# A minibinder on the sheet and helix of COMM domain-containing protein 3

The binder covers a largely hydrophobic surface formed by a β-sheet, a neighboring loop and a long helix near the C-terminus of its target, COMM domain-containing protein 3 from Strongyloidea. It is a 69-residue minibinder with two helices joined by a long loop. All structures and binding effects here are predicted by computer, and none has been measured.

Target sequence: MRGKGIDLLKELLASGEAPSESEALPLTRKMSEILLYNQKWTPEICSERVATCILVVLTDAARENWPVDLLREVMDSDHPLCNAIAEVHEEIVEELRTVLERVGWDYPELVNLEWSVRNVVQTELLNRISDPVVSFKLHVLPSYQEQWQPIEFHCDVNQFQDLHSKVKDAMNVLEQLKTKGASLR

Starting binder: SEEEKKELAEKFASILNEFQEASSPGFRFSPPSKGSGPSFRSMDEFERAVEEFSEEYARLNREVKRFLQ

Mutations are always in the binder. Each variant is compared with the parent, the best design so far, and its mutations are kept only if it becomes the new parent.

## Along the target's helix

The first variant is I15->Y/F29->L/K65->Q. I15 rests on target K166 and V167, F29 has no stable partner, and K65 lies against target E109. Predicted affinity matches the parent's. Y15 reaches target D169, A170 and V173, L29 grazes target Q159, and Q65 adds a hydrogen bond to the target's Y107 backbone. New contacts need not add up to a gain.

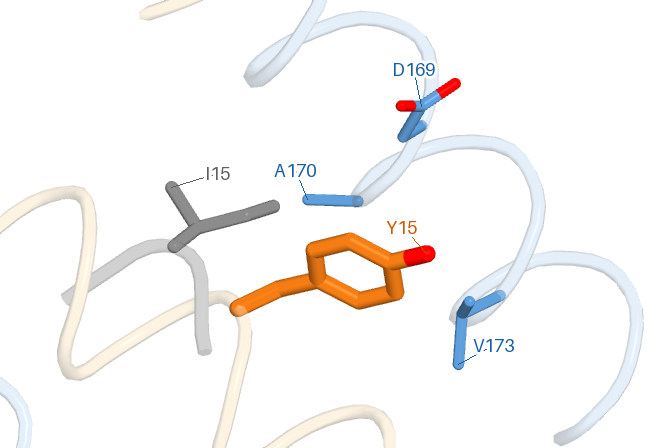
I15->Y near target D169, A170 and V173, with the old binder overlaid on the new pose, the old side chain gray, the new one orange and target residues blue. These views use one predicted model apiece and draw its polar contacts as dashes; some don't hold up in repeat predictions, and the text doesn't count them.

F29->Y/E56->Q changes the same loop residue and a glutamate hydrogen-bonded to target H164. Modelled binding holds. Y29 finds no lasting partner and Q56 keeps the bond, which apparently needs no negative charge.

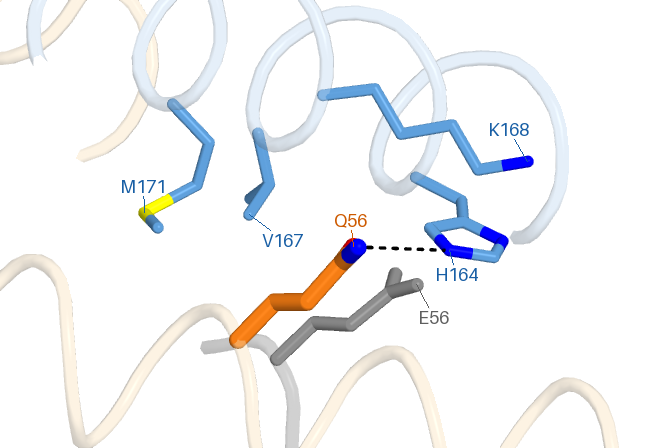
E56->Q beside target H164, V167, K168 and M171.

In F12->Y/E18->Q, F12 starts against target Y107, and E18 in a salt bridge with target K166. In a word, the prediction is neutral. Y12 meets target W105 and hydrogen-bonds to the P108 backbone, while Q18 bonds to target D162 and K166. These polar contacts may compensate for the bridge.

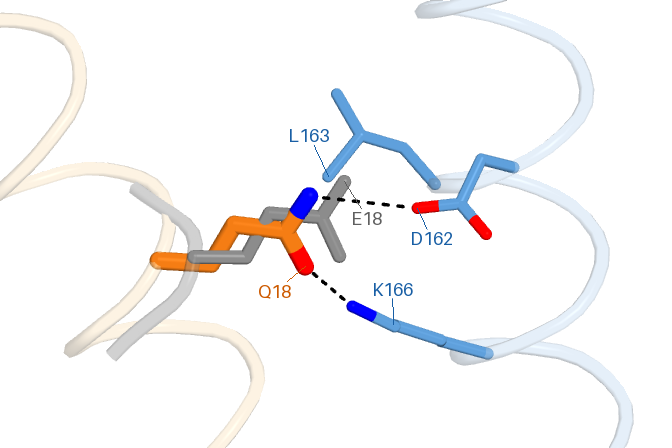
E18->Q among target D162, L163 and K166.

## The sheet and its edges

E47->R/N61->H replaces residues lying on target V117 and L110, respectively. The variant is predicted to enhance affinity and becomes the parent. R47 only brushes the sheet, but H61 sits against target P108 and L110 and hydrogen-bonds to the backbone of both. A ring offering both packing and polar atoms is the likelier contributor, though neither mutation is tested alone.

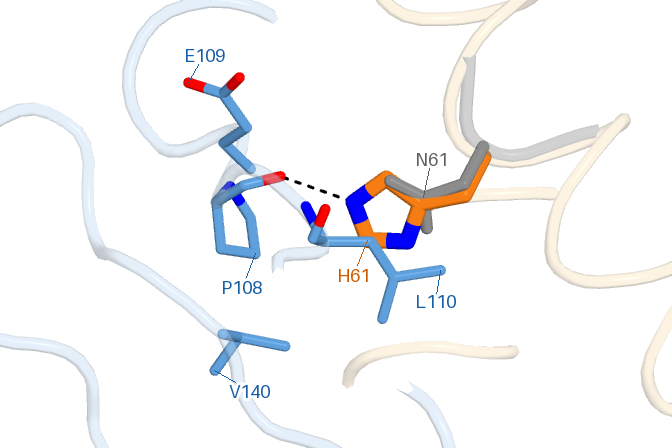
N61->H beside target P108, E109 and L110.

Next comes R28->Q/E51->R, where R28 skims target Q159 and E51 lies on target W115. This binder outperforms the parent in the model and replaces it. Q28 has no regular partner, and R51 stays on W115. Arginine can pair favorably with an aromatic ring, but the contacts do not establish the cause.

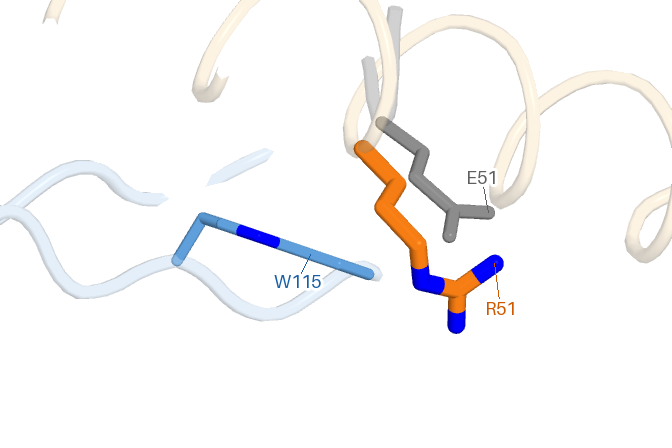
E51->R against target W115.

For F29->H/F46->Y, the parent's F29 now touches target C155 and Q159, and F46 nestles among target V117, P132, V134, V157 and F160. Computed affinity is level with the parent's. H29 keeps only Q159, and Y46 loses V134, so this pocket seems to tolerate a hydroxyl without rewarding it.

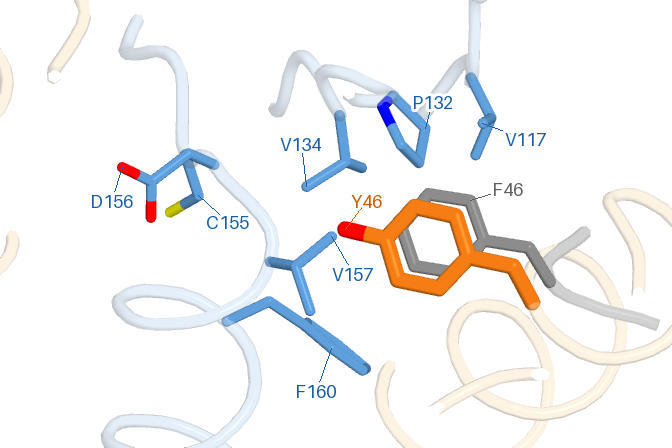
F46->Y among target V117, P132, V134, V157 and F160.

## The binder's loop and the flanks of the interface

L16->F/F67->H alters a leucine just reaching target P108 and a phenylalanine on target L174 and L177. Predicted binding is unchanged. F16 contacts target P108 and I151, while H67 retains only L174. A gain on one flank may offset a loss on the other.

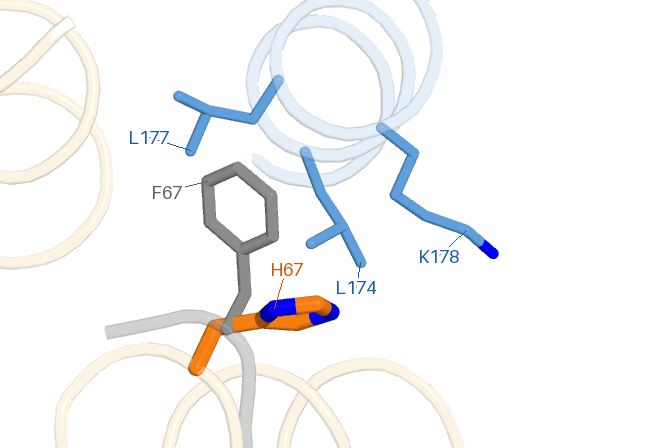
F67->H near target L174, L177 and K178.

S24->R/F29->W changes two loop residues: S24, which has no stable target contact, and F29, on target C155 and Q159. The computed verdict is better, making this the parent. R24 remains unengaged. W29 keeps both contacts, adds target L163, and hydrogen-bonds to Q159 and the H154 backbone. Tryptophan's broad ring and NH donor plausibly anchor the loop, which leucine, tyrosine and histidine did not appear to achieve in their variants.

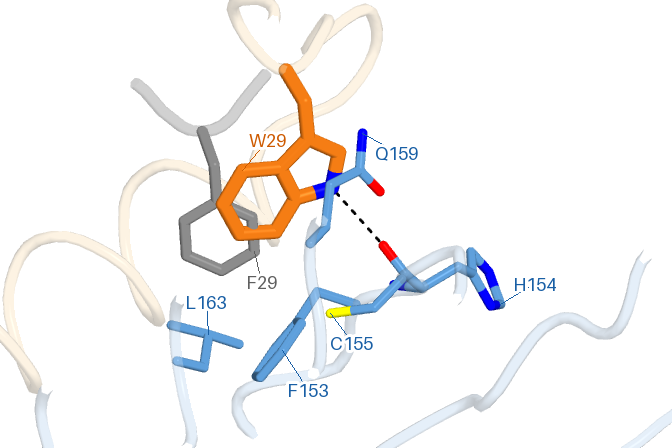
F29->W beside target H154, C155, Q159 and L163.

In S1->Y/M43->V/K65->S, S1 grazes target L177 and M43 spans target R118, N119 and P132. K65 bonds to the target's Y107 backbone and forms a salt bridge with E109. The model classes the variant as affinity-lowering. Y1 gains packing on target L177 and K180, but V43 keeps only N119 and S65 loses both polar links. The shorter side chains probably cannot reach far enough.

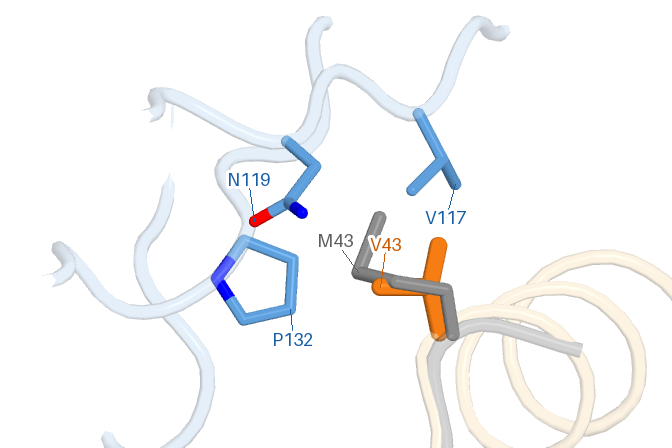
M43->V near target V117, N119 and P132, with the old binder overlaid on the new pose.

## Between sheet and helix

F12->L/F19->Y changes the ring on target Y107 and another set among target L138, F153 and L163. This binder falls far below the parent in predicted binding. L12 still touches Y107, whereas Y19 loses L138. A hydroxyl may fit poorly in that hydrophobic pocket, although losing the ring at 12 could also matter.

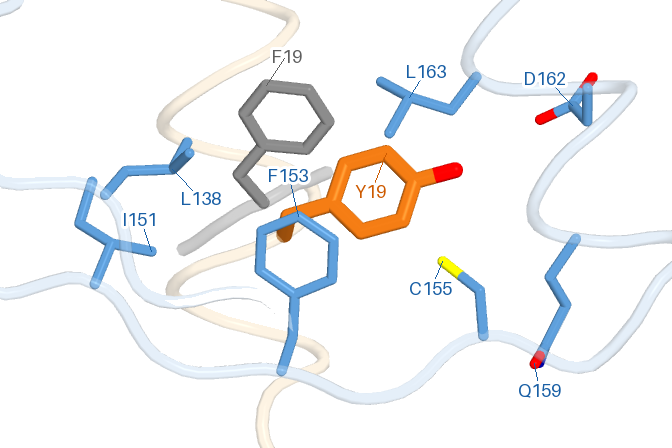
F19->Y among target L138, F153 and L163.

F40->P/F53->K replaces F40, on target V157, F160 and Q161, and F53, surrounded by target F136, F160, L163, H164 and V167. Predicted affinity drops sharply. The model cannot place the binder reliably, so its contacts are unknown. Burying lysine's charge is probably costly, and proline also removes an aromatic surface.

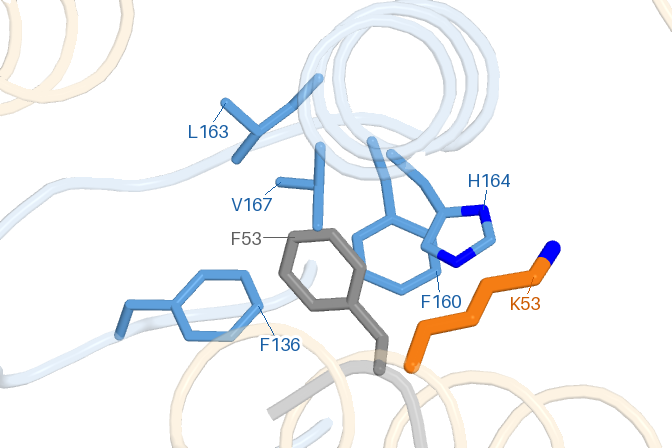
F53->K with target F136, F160, L163, H164 and V167.

F46->L/R51->E changes the ring in the target's V117, V134 and F160 pocket and reverts the arginine on target W115. Modelled binding holds. L46 keeps the same partners, suggesting that an aliphatic group suffices. E51 still lies on W115, casting doubt on arginine as the source of the earlier gain.

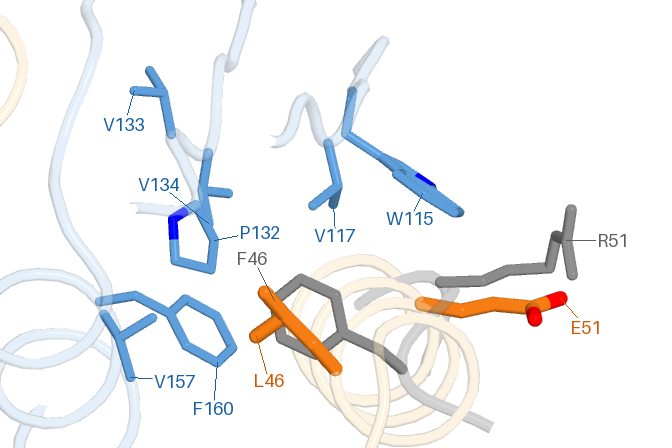
F46->L and R51->E near target W115, V117, P132, V134 and F160.

F53->A/R59->E alters the ring between sheet and helix, plus an arginine that lies on target M171 and pairs with target E175. The one-word prediction is worse. A53 loses target F136, L163 and V167, and E59 loses the salt bridge. Both an underfilled pocket and the charge reversal could contribute.

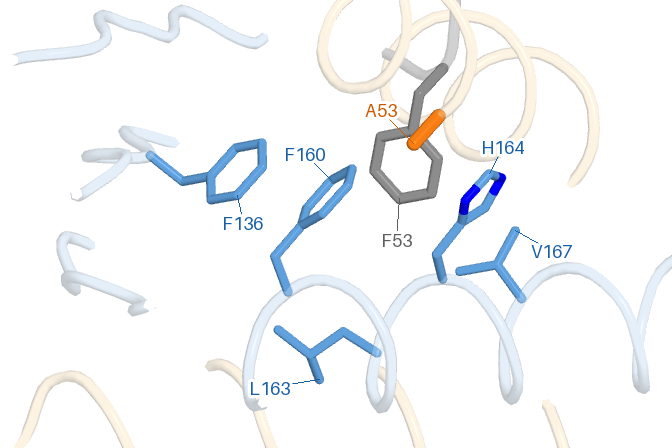
F53->A among target F136, F160, L163, H164 and V167.

A13->I/A22->D replaces alanines touching target Y107 and F153, respectively. The variant is predicted to lower affinity greatly. The binder shifts, with I13 on target Y107 and P108 and D22 making no stable contact. Isoleucine may crowd the target's loop, and aspartate is probably unwelcome against a phenyl ring.

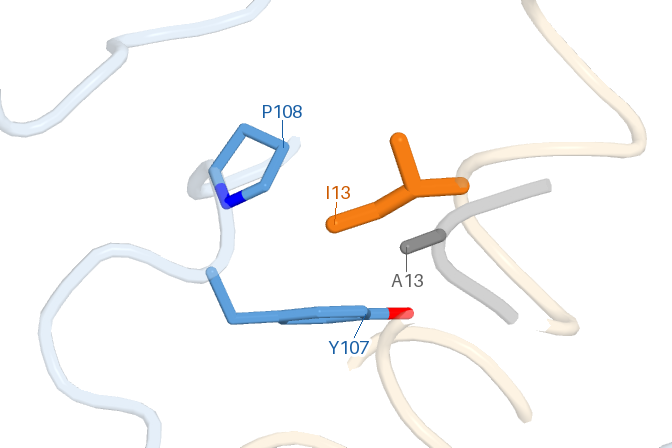
A13->I beside target Y107 and P108.

F53->D/E63->D/K65->P changes the pocket-filling F53 and two residues that form salt bridges, E63 with target K178 and K65 with target E109. In the model this binder does far worse than the parent. No trustworthy pose emerges. A buried charge at 53 is again a suspect, though proline may also disrupt the binder's helix.

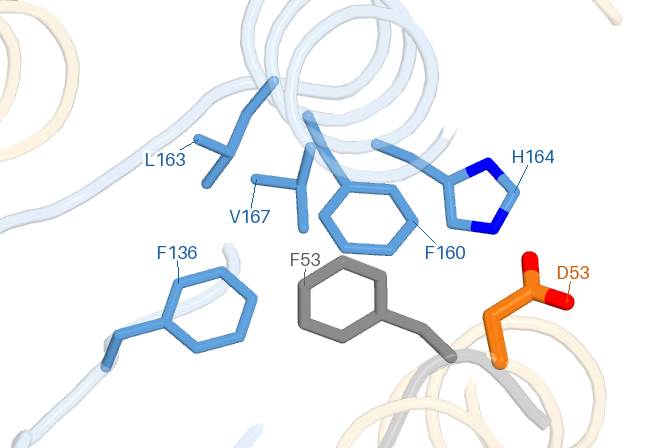
F53->D with target F136, F160, L163, H164 and V167.

## The binder's first helix and the rim

In E4->L/F19->M/G37->P, E4 lies on target L177 and forms a salt bridge with K180, F19 sits among target L138, F153 and L163, and G37 has no regular partner. Predicted affinity rises, and the variant becomes the parent. L4 trades the bridge for packing along target Q176, L177 and K180. M19 keeps the pocket contacts, including the one tyrosine lost, perhaps because it is flexible and nonpolar. P37 stays off the target but might stiffen the loop. Their separate contributions are unknown.

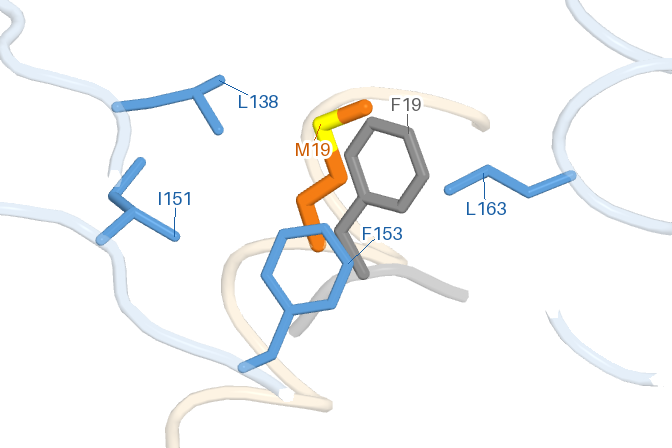
F19->M among target L138, F153 and L163.

S42->T/A49->E changes an unengaged loop serine and an alanine on target F160. Computed binding stays about the same. T42 remains unengaged, while E49 keeps F160 and hydrogen-bonds to target H164. The cost of drawing glutamate out of water may cancel the new bond.

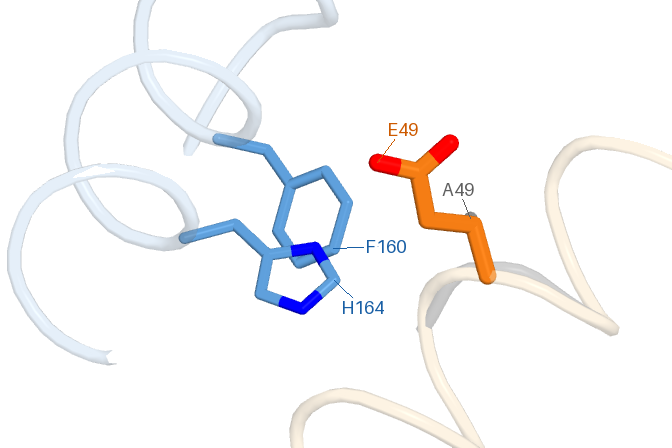
A49->E beside target F160 and H164.

F12->Y/F27->G alters the ring on target Y107 and a loop residue with no lasting target contact. In a word, the prediction is worse. Y12 stays on Y107 and G27 stays clear, but binder W29 loses its bond to the target's H154 backbone while gaining other contacts. F12->Y appeared in a neutral variant of an earlier parent, so glycine loosening the loop is a reasonable but unproven explanation.

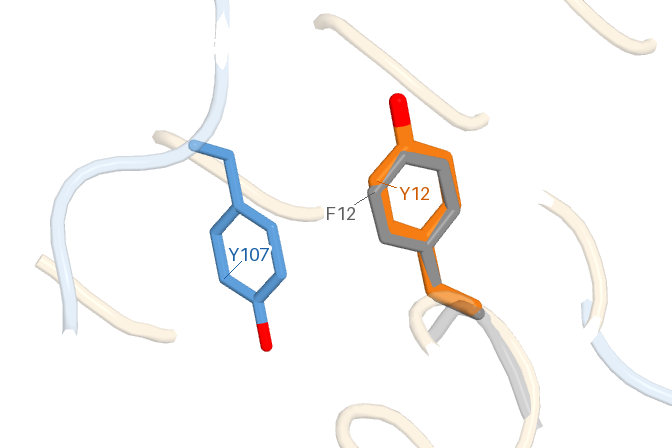
F12->Y against target Y107.

## What the target asks of a binder

The best design carries E4->L/F19->M/S24->R/R28->Q/F29->W/G37->P/E47->R/E51->R/N61->H. It is predicted to bind far better than the start, with a confidently modelled interface.

Final binder: SEELKKELAEKFASILNEMQEASRPGFQWSPPSKGSPPSFRSMDEFRRAVREFSEEYARLHREVKRFLQ

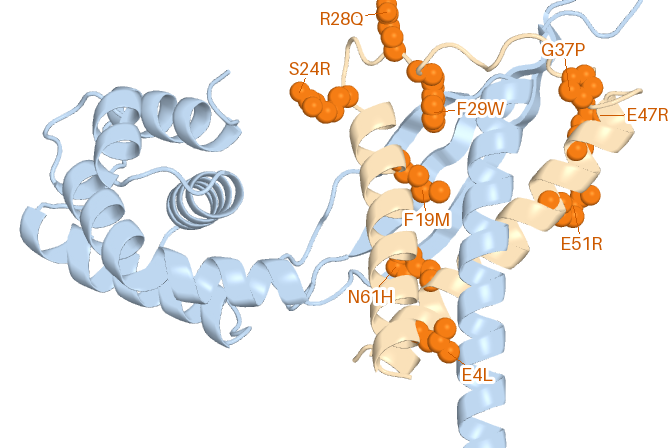
The final complex, with the target pale blue, the binder pale orange and side chains that differ from the start as orange spheres.

The predictions favor a hydrophobic core. Binder position 53 suits a large nonpolar ring between target F136 and the helix, 46 accepts phenylalanine, leucine or tyrosine, and 19 suits methionine or phenylalanine against target L138, F153 and L163. The best design also keeps F12, F40 and M43 against the target.

At the edges, the predictions favor side chains that both pack and hydrogen-bond to the target's backbone: binder W29 at target H154, and H61 and K65 around the target's Y107 to L110 stretch. Leucine at binder position 4 suits the far end of the target's helix, while 18, 49, 51 and 56 tolerate polar substitutions.

The changes to avoid, each inferred from variants with several mutations, are charge or lost bulk at 53, a hydroxyl at 19, bulk at 13, charge at 22, shorter side chains at 43 and 65, and glycine at 27.